Q: What is the target?

A: It is a PqqD family protein from Eubacteriales, possibly just one domain of it. The binder is a nanobody.

Q: Here are the sequences, each numbered sequentially, with no antibody numbering scheme.

Target: MKYTKTISIDSLVRRAEYIDAADLNGEKVMMNLDKGRYFALNEVGSRIWDMMDRPLTVRDIVDAMTREYEIDEQSCAKEVLAFLGKMYDEELISVG

Starting nanobody: EVQLVESGGGLVQAGGSLRLSCVASGITFGINSLAWYRQPPGNERDWVATIDPFGTMYADSVKGRFTVSRDNAKNTLYLQMNSLEPEDTATYYCWDEDYDIWGQGTLVTVSS

Where is the site?

A: It spans the target's strand residues Gly36 to Leu41, loop residue Asn42, and helical surfaces around Val44 to Ile48 and Lys78 to Glu90. All structures and binding changes here are computed, and no measurement confirms them.

Q: Does Asp98Glu, in the nanobody's CDR3, give the target a stronger partner than the starting design?

A: No, a weaker one is predicted. Asp98 lies against the target's Lys78, near the similarly charged Glu79. Glutamate keeps that charge and reaches farther, possibly worsening the repulsion, but the mutant has no reliable pose to show it.

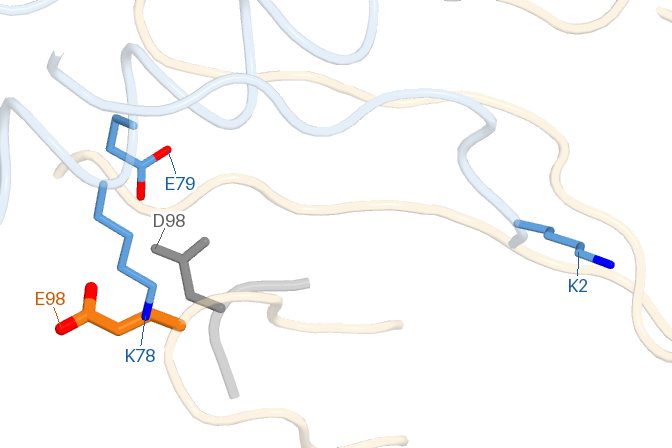
Asp98Glu near target Lys2, Lys78 and Glu79, with the old side chain gray, the new one orange and target residues blue. Dashes in these pictures mark polar contacts in a single prediction; a bond that most other predictions lack is treated as absent in the text.

Q: What happens to binding with Tyr58Lys in CDR2?

A: Predicted binding increases, making this mutant the running best. Both residues rest against the target's Tyr38 and form a backbone-to-backbone hydrogen bond with it, so the contacts don't explain the gain.

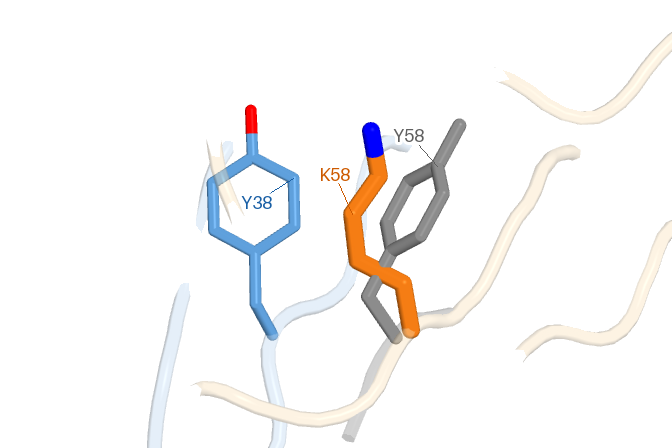
Tyr58Lys beside target Tyr38.

Q: What's the outcome of combining Pro53Val and Lys58Tyr in CDR2 with Glu97Tyr and Tyr99Arg in CDR3?

A: A large predicted reduction. In the running best, Pro53 touches the target's Asn42 and Glu79, Lys58 pairs with Tyr38, Glu97 forms a salt bridge with Lys86, and Tyr99 has no lasting contact. Tyrosine cannot supply that salt bridge, but with four mutations and no dependable pose, the cause stays open.

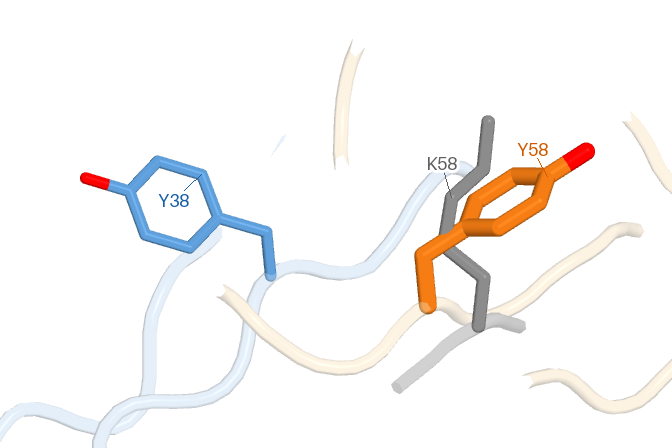
Lys58Tyr, one of the four mutations, beside target Tyr38.

Q: Does Thr50Ser, in CDR2, make a stronger partner?

A: No, an equivalent one is expected, so Thr50 stays. It only grazes the target's Lys86, and the smaller serine makes no consistent contact. Meanwhile the nanobody's Ser33 switches its hydrogen bond from target Lys86 to Glu79.

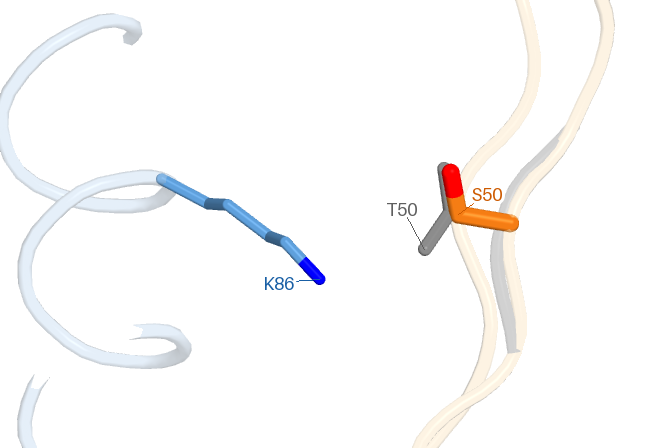
Thr50Ser near target Lys86.

Q: What happens with Ile31Val and Ser33Thr in CDR1, plus Asp52Trp and Lys58Tyr in CDR2?

A: Predicted binding increases greatly, and all four carry forward. Ile31 touches the target's Ile71, Ser75 and Glu79, whereas Val31 sits against Lys78, Glu79 and Ala82. Thr33 leans on target Lys86 in place of serine's hydrogen bond, and Tyr58 keeps the backbone bond to Tyr38.

Asp52 only brushes the target's Phe83 and Lys86 in the Lys58 design, while Trp52 packs against both and hydrogen-bonds to Phe83's backbone. A broad indole suits an aromatic ring and lysine's hydrocarbon stretch, though the gain belongs to the group. Elsewhere, the nanobody's Pro53 and Met57 gain contacts with Ala82 and Glu90, while Pro53's bond to Asn42 and packing against Val80 and Gly36 are lost.

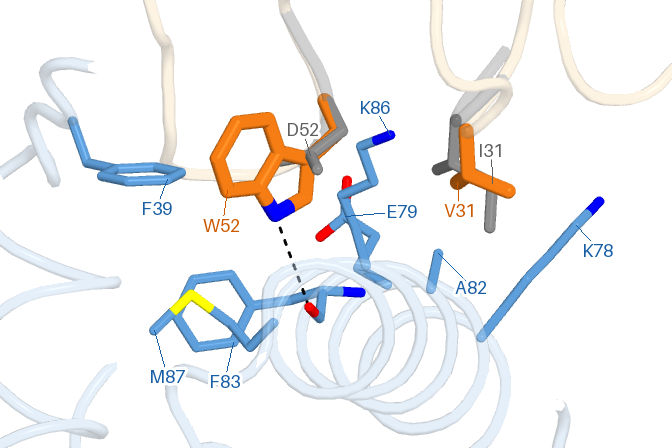
Ile31Val and Asp52Trp near target Glu79, Ala82, Phe83 and Lys86, with the old binder laid onto the new pose.

Q: What's the outcome of the reversal Val31Ile alone?

A: A large predicted reduction, with no trustworthy pose. Val31 fits against the target's Lys78, Glu79 and Ala82. The starting design accommodates isoleucine, so its extra carbon perhaps crowds the helix only in this newer arrangement.

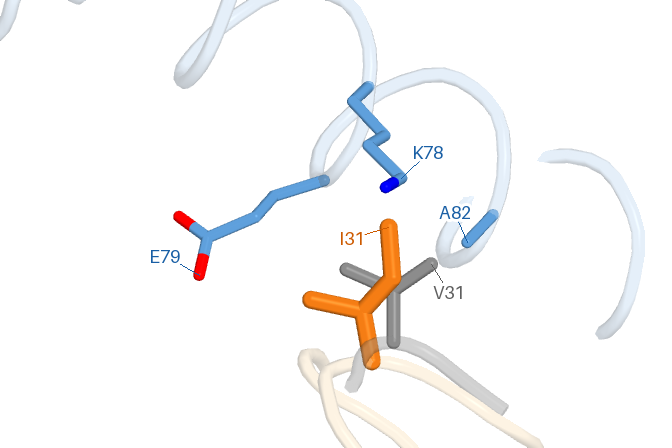
Val31Ile laid onto the earlier pose, near target Lys78, Glu79 and Ala82.

Q: Does Met57Arg, in CDR2, give the target a stronger partner?

A: No, a much weaker one is predicted. Met57 lies against the target's Phe39 and Glu90. Arginine could in principle pair with Glu90, but no convincing pose emerges. The spot may prefer a slender, uncharged side chain.

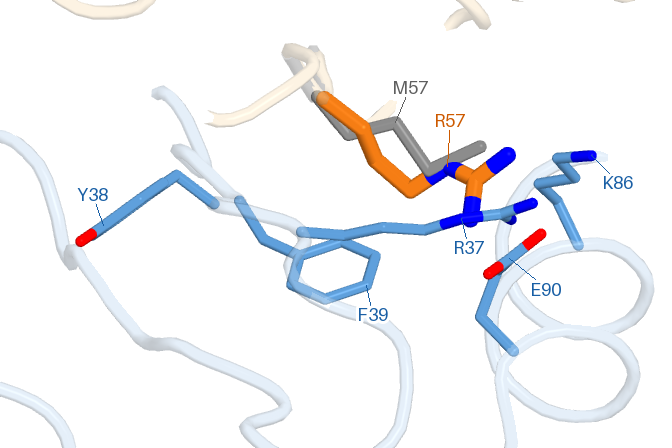
Met57Arg laid onto the earlier pose, near target Arg37, Phe39, Lys86 and Glu90.

Q: What happens with Val31Ile, Phe54Thr, Gly55Trp and Thr56Leu together?

A: Predicted binding decreases sharply, and the pose is uncertain. In CDR2, Phe54 nestles among the target's Val44, Gly45, Ile48, Glu79 and Phe83, Gly55 skims Ala40 and Leu41, and Thr56 bonds to Ala40's backbone. Losing the ring and adding bulk next door could both hurt, but Val31Ile already causes a large drop alone.

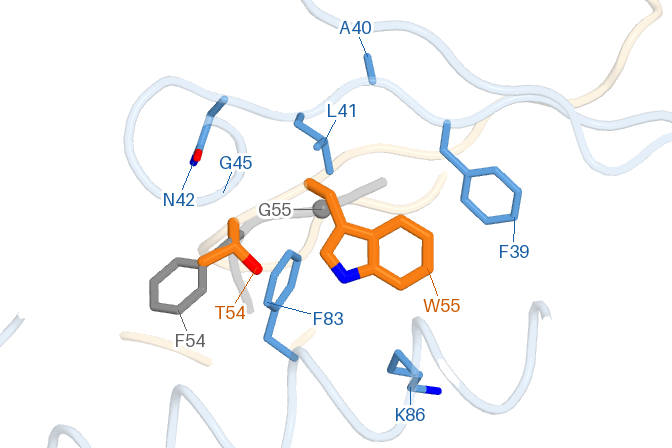
Phe54Thr and Gly55Trp near target Ala40, Leu41, Asn42, Gly45 and Phe83.

Q: What's the binding outcome of Glu97Pro?

A: A large computed reduction. Glu97 forms a salt bridge with the target's Lys86, despite the negative Asp89 nearby. Proline removes the charge and may also distort CDR3, though there is no reliable pose to inspect.

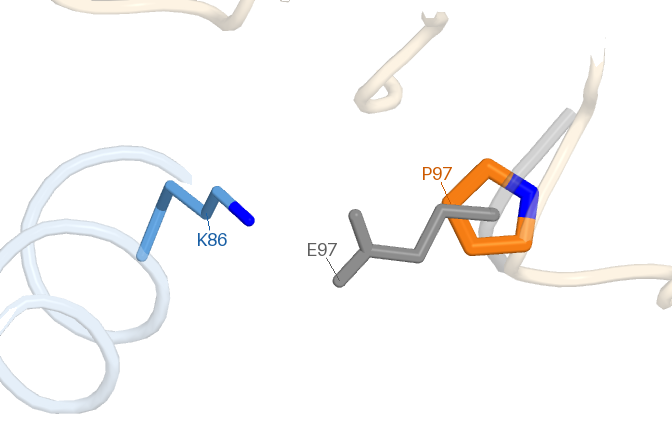
Glu97Pro laid onto the earlier pose, near target Lys86.

Q: Does Gly55Ala make a stronger partner than the running best?

A: Yes, a stronger one is predicted, and it becomes the running best. Glycine has only glancing contact with the target's Ala40 and Leu41, whereas alanine packs against Phe83. Its methyl group probably fills a small hydrophobic gap.

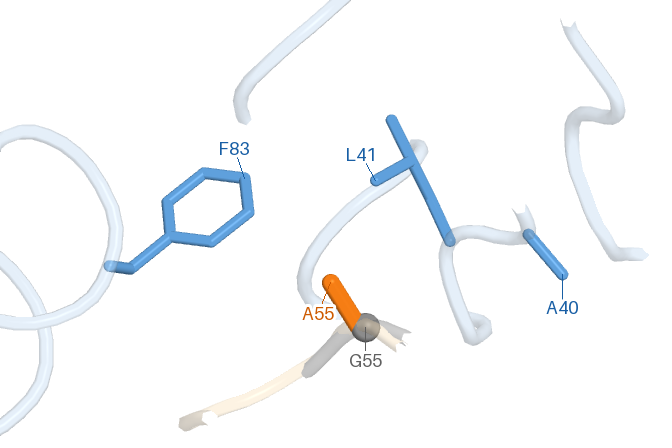
Gly55Ala near target Ala40, Leu41 and Phe83.

Q: What happens with Thr33Asp, Phe54Val, Ala55Thr and Thr56Gln together?

A: Predicted binding decreases greatly, leaving no dependable pose. These mutations alter the residues touching the target's Lys86, the hollow by Ile48, Phe83 and the Ala40 backbone. Valine would likely underfill Phe54's space, but no single mutation can be blamed.

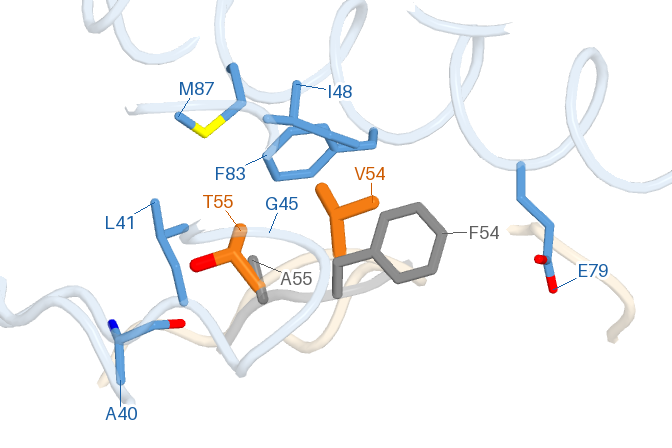
Phe54Val and Ala55Thr laid onto the earlier pose, near target Leu41, Gly45, Ile48 and Phe83.

Q: What's the outcome of Thr33Tyr?

A: No meaningful shift is predicted, so Thr33 stays. Threonine touches the target's Lys86. Tyrosine also reaches Tyr3 and Ala82, and hydrogen-bonds to the backbones of Ala82 and Lys86. There is apparently room for a ring, but extra contacts need not bring a gain.

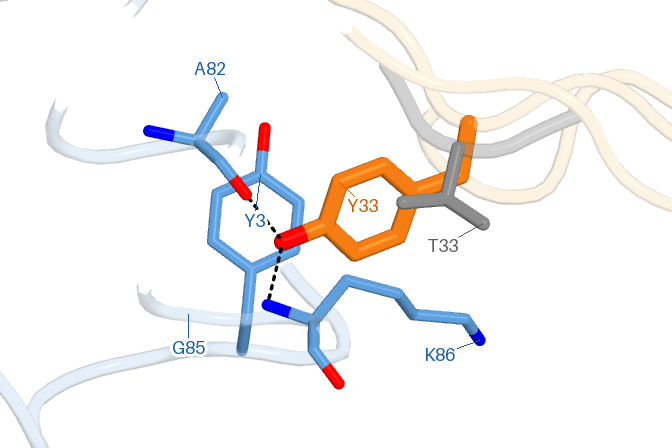
Thr33Tyr near target Tyr3, Ala82, Gly85 and Lys86.

Q: Does Glu97Leu give the target a stronger partner?

A: No, a weaker one is expected. The salt bridge to target Lys86 gives way to a faint touch. Losing that pairing seems to cost more than escaping Asp89's repulsion saves.

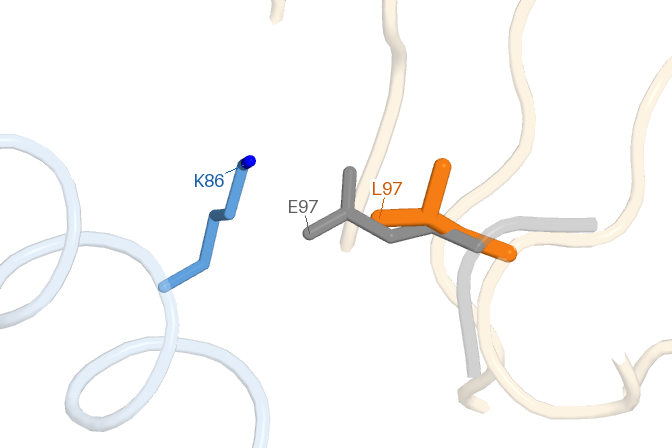
Glu97Leu beside target Lys86.

Q: What happens to binding with Pro53Leu?

A: Modelled binding decreases sharply. Pro53 rests on the target's Glu79 and Ala82, while leucine gives these up for a backbone hydrogen bond to Asn42. The nanobody's Ala55, Met57 and Asp98 gain contacts, including an Asp98 salt bridge to target Lys78, but Val31 loses Lys78 and Ala82, and Thr33 loses Lys86. Compact, rigid proline may keep both loops seated on the helix.

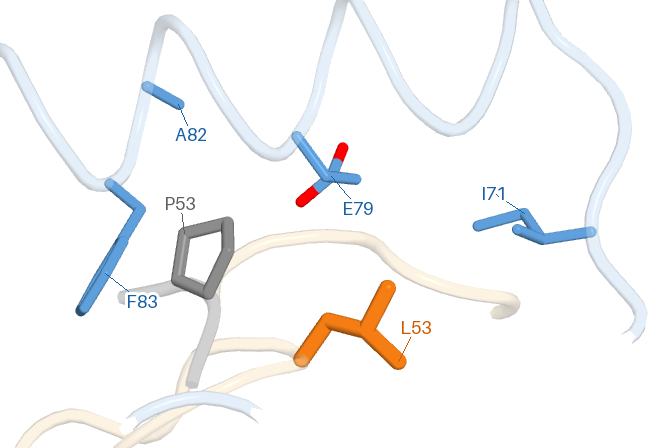
Pro53Leu near target Ile71, Glu79, Ala82 and Phe83.

Q: What's the outcome of Glu97Tyr by itself?

A: A predicted reduction. Tyrosine merely brushes the target's Lys2 and Asp89, and the salt bridge to Lys86 is gone. Together with proline and leucine, this suggests the negative charge matters here.

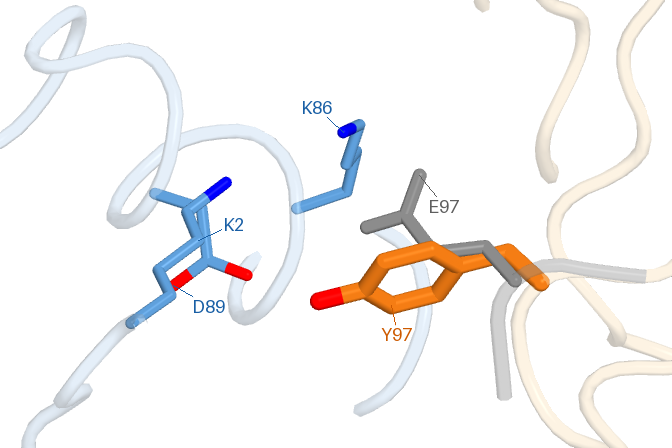
Glu97Tyr near target Lys2, Lys86 and Asp89.

Q: Does Thr56Asp make a stronger partner?

A: No, an equivalent one is predicted, so Thr56 stays. Both residues bond backbone to backbone with the target's Ala40, which probably explains the tolerance. The nanobody's Asp60 also gains contact with target Tyr38, without evident benefit.

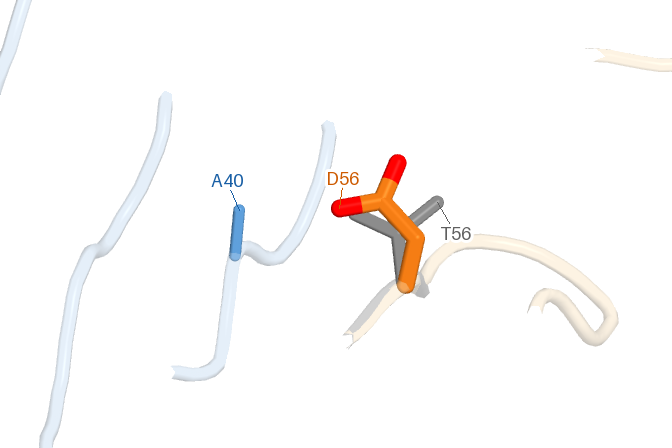
Thr56Asp beside target Ala40.

Q: What happens with Met57Tyr?

A: Predicted binding decreases greatly. Tyrosine keeps methionine's contacts with the target's Phe39 and Glu90, adds packing against Arg37, and hydrogen-bonds to Arg37 and Glu90. Those contacts don't explain the loss, although both tyrosine and arginine are larger and more polar than methionine.

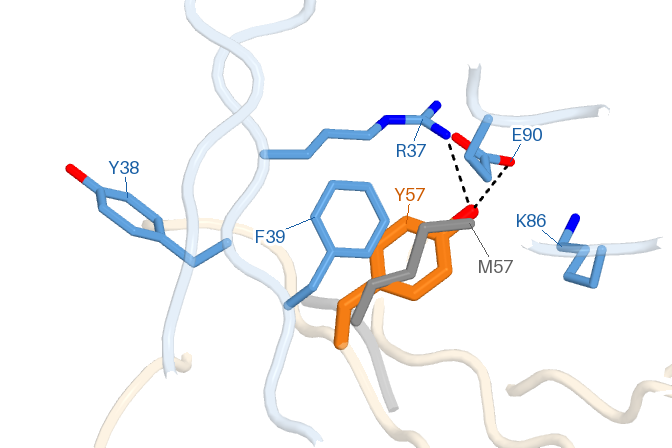
Met57Tyr near target Arg37, Phe39, Lys86 and Glu90.

Q: What's the binding outcome of Phe54Pro?

A: A large predicted reduction, with no credible pose. Phe54 fills the hollow between the target's helices and bonds backbone to backbone with Asn42. Proline lacks both the aromatic ring and a backbone NH, so it plausibly disrupts packing and hydrogen bonding alike.

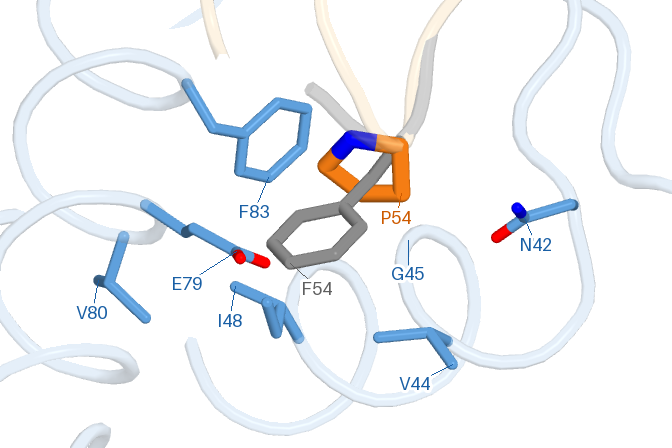
Phe54Pro near target Asn42, Val44, Gly45, Ile48, Glu79 and Phe83.

Q: Which design is best overall?

A: The one carrying Ile31Val, Ser33Thr, Asp52Trp and Gly55Ala, with position 58 back to tyrosine. It is predicted to bind far better than the start, and its interface is modelled with confidence.

Final nanobody: EVQLVESGGGLVQAGGSLRLSCVASGITFGVNTLAWYRQPPGNERDWVATIWPFATMYADSVKGRFTVSRDNAKNTLYLQMNSLEPEDTATYYCWDEDYDIWGQGTLVTVSS

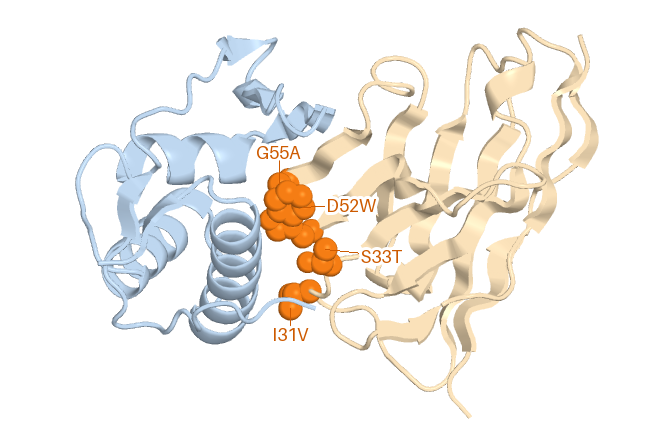
The whole final complex, with the target pale blue, the binder pale orange and side chains that differ from the start as orange spheres.

Q: What does this target want from a binder?

A: The predictions favor a hydrophobic CDR2 core around the target's Phe83: Phe54 in the hollow, little Ala55 beside it, and Trp52 across Phe39, Phe83 and Lys86, although tryptophan's contribution is never isolated. Nanobody positions 54, 56, 58 and 60 bond through their backbones to target Asn42, Ala40, Tyr38 and Gly36, with some side-chain freedom at 56 and 58.

They also favor compact Val31 and Pro53 against the target's Glu79 and Ala82, flexible Met57 on Phe39, and negative Glu97 facing Lys86. Position 33 accepts threonine or tyrosine. In this design, they argue against isoleucine at 31, leucine at 53, proline at 54, arginine or tyrosine at 57, and uncharged replacements at 97. Added hydrogen bonds alone are no assurance of better predicted binding.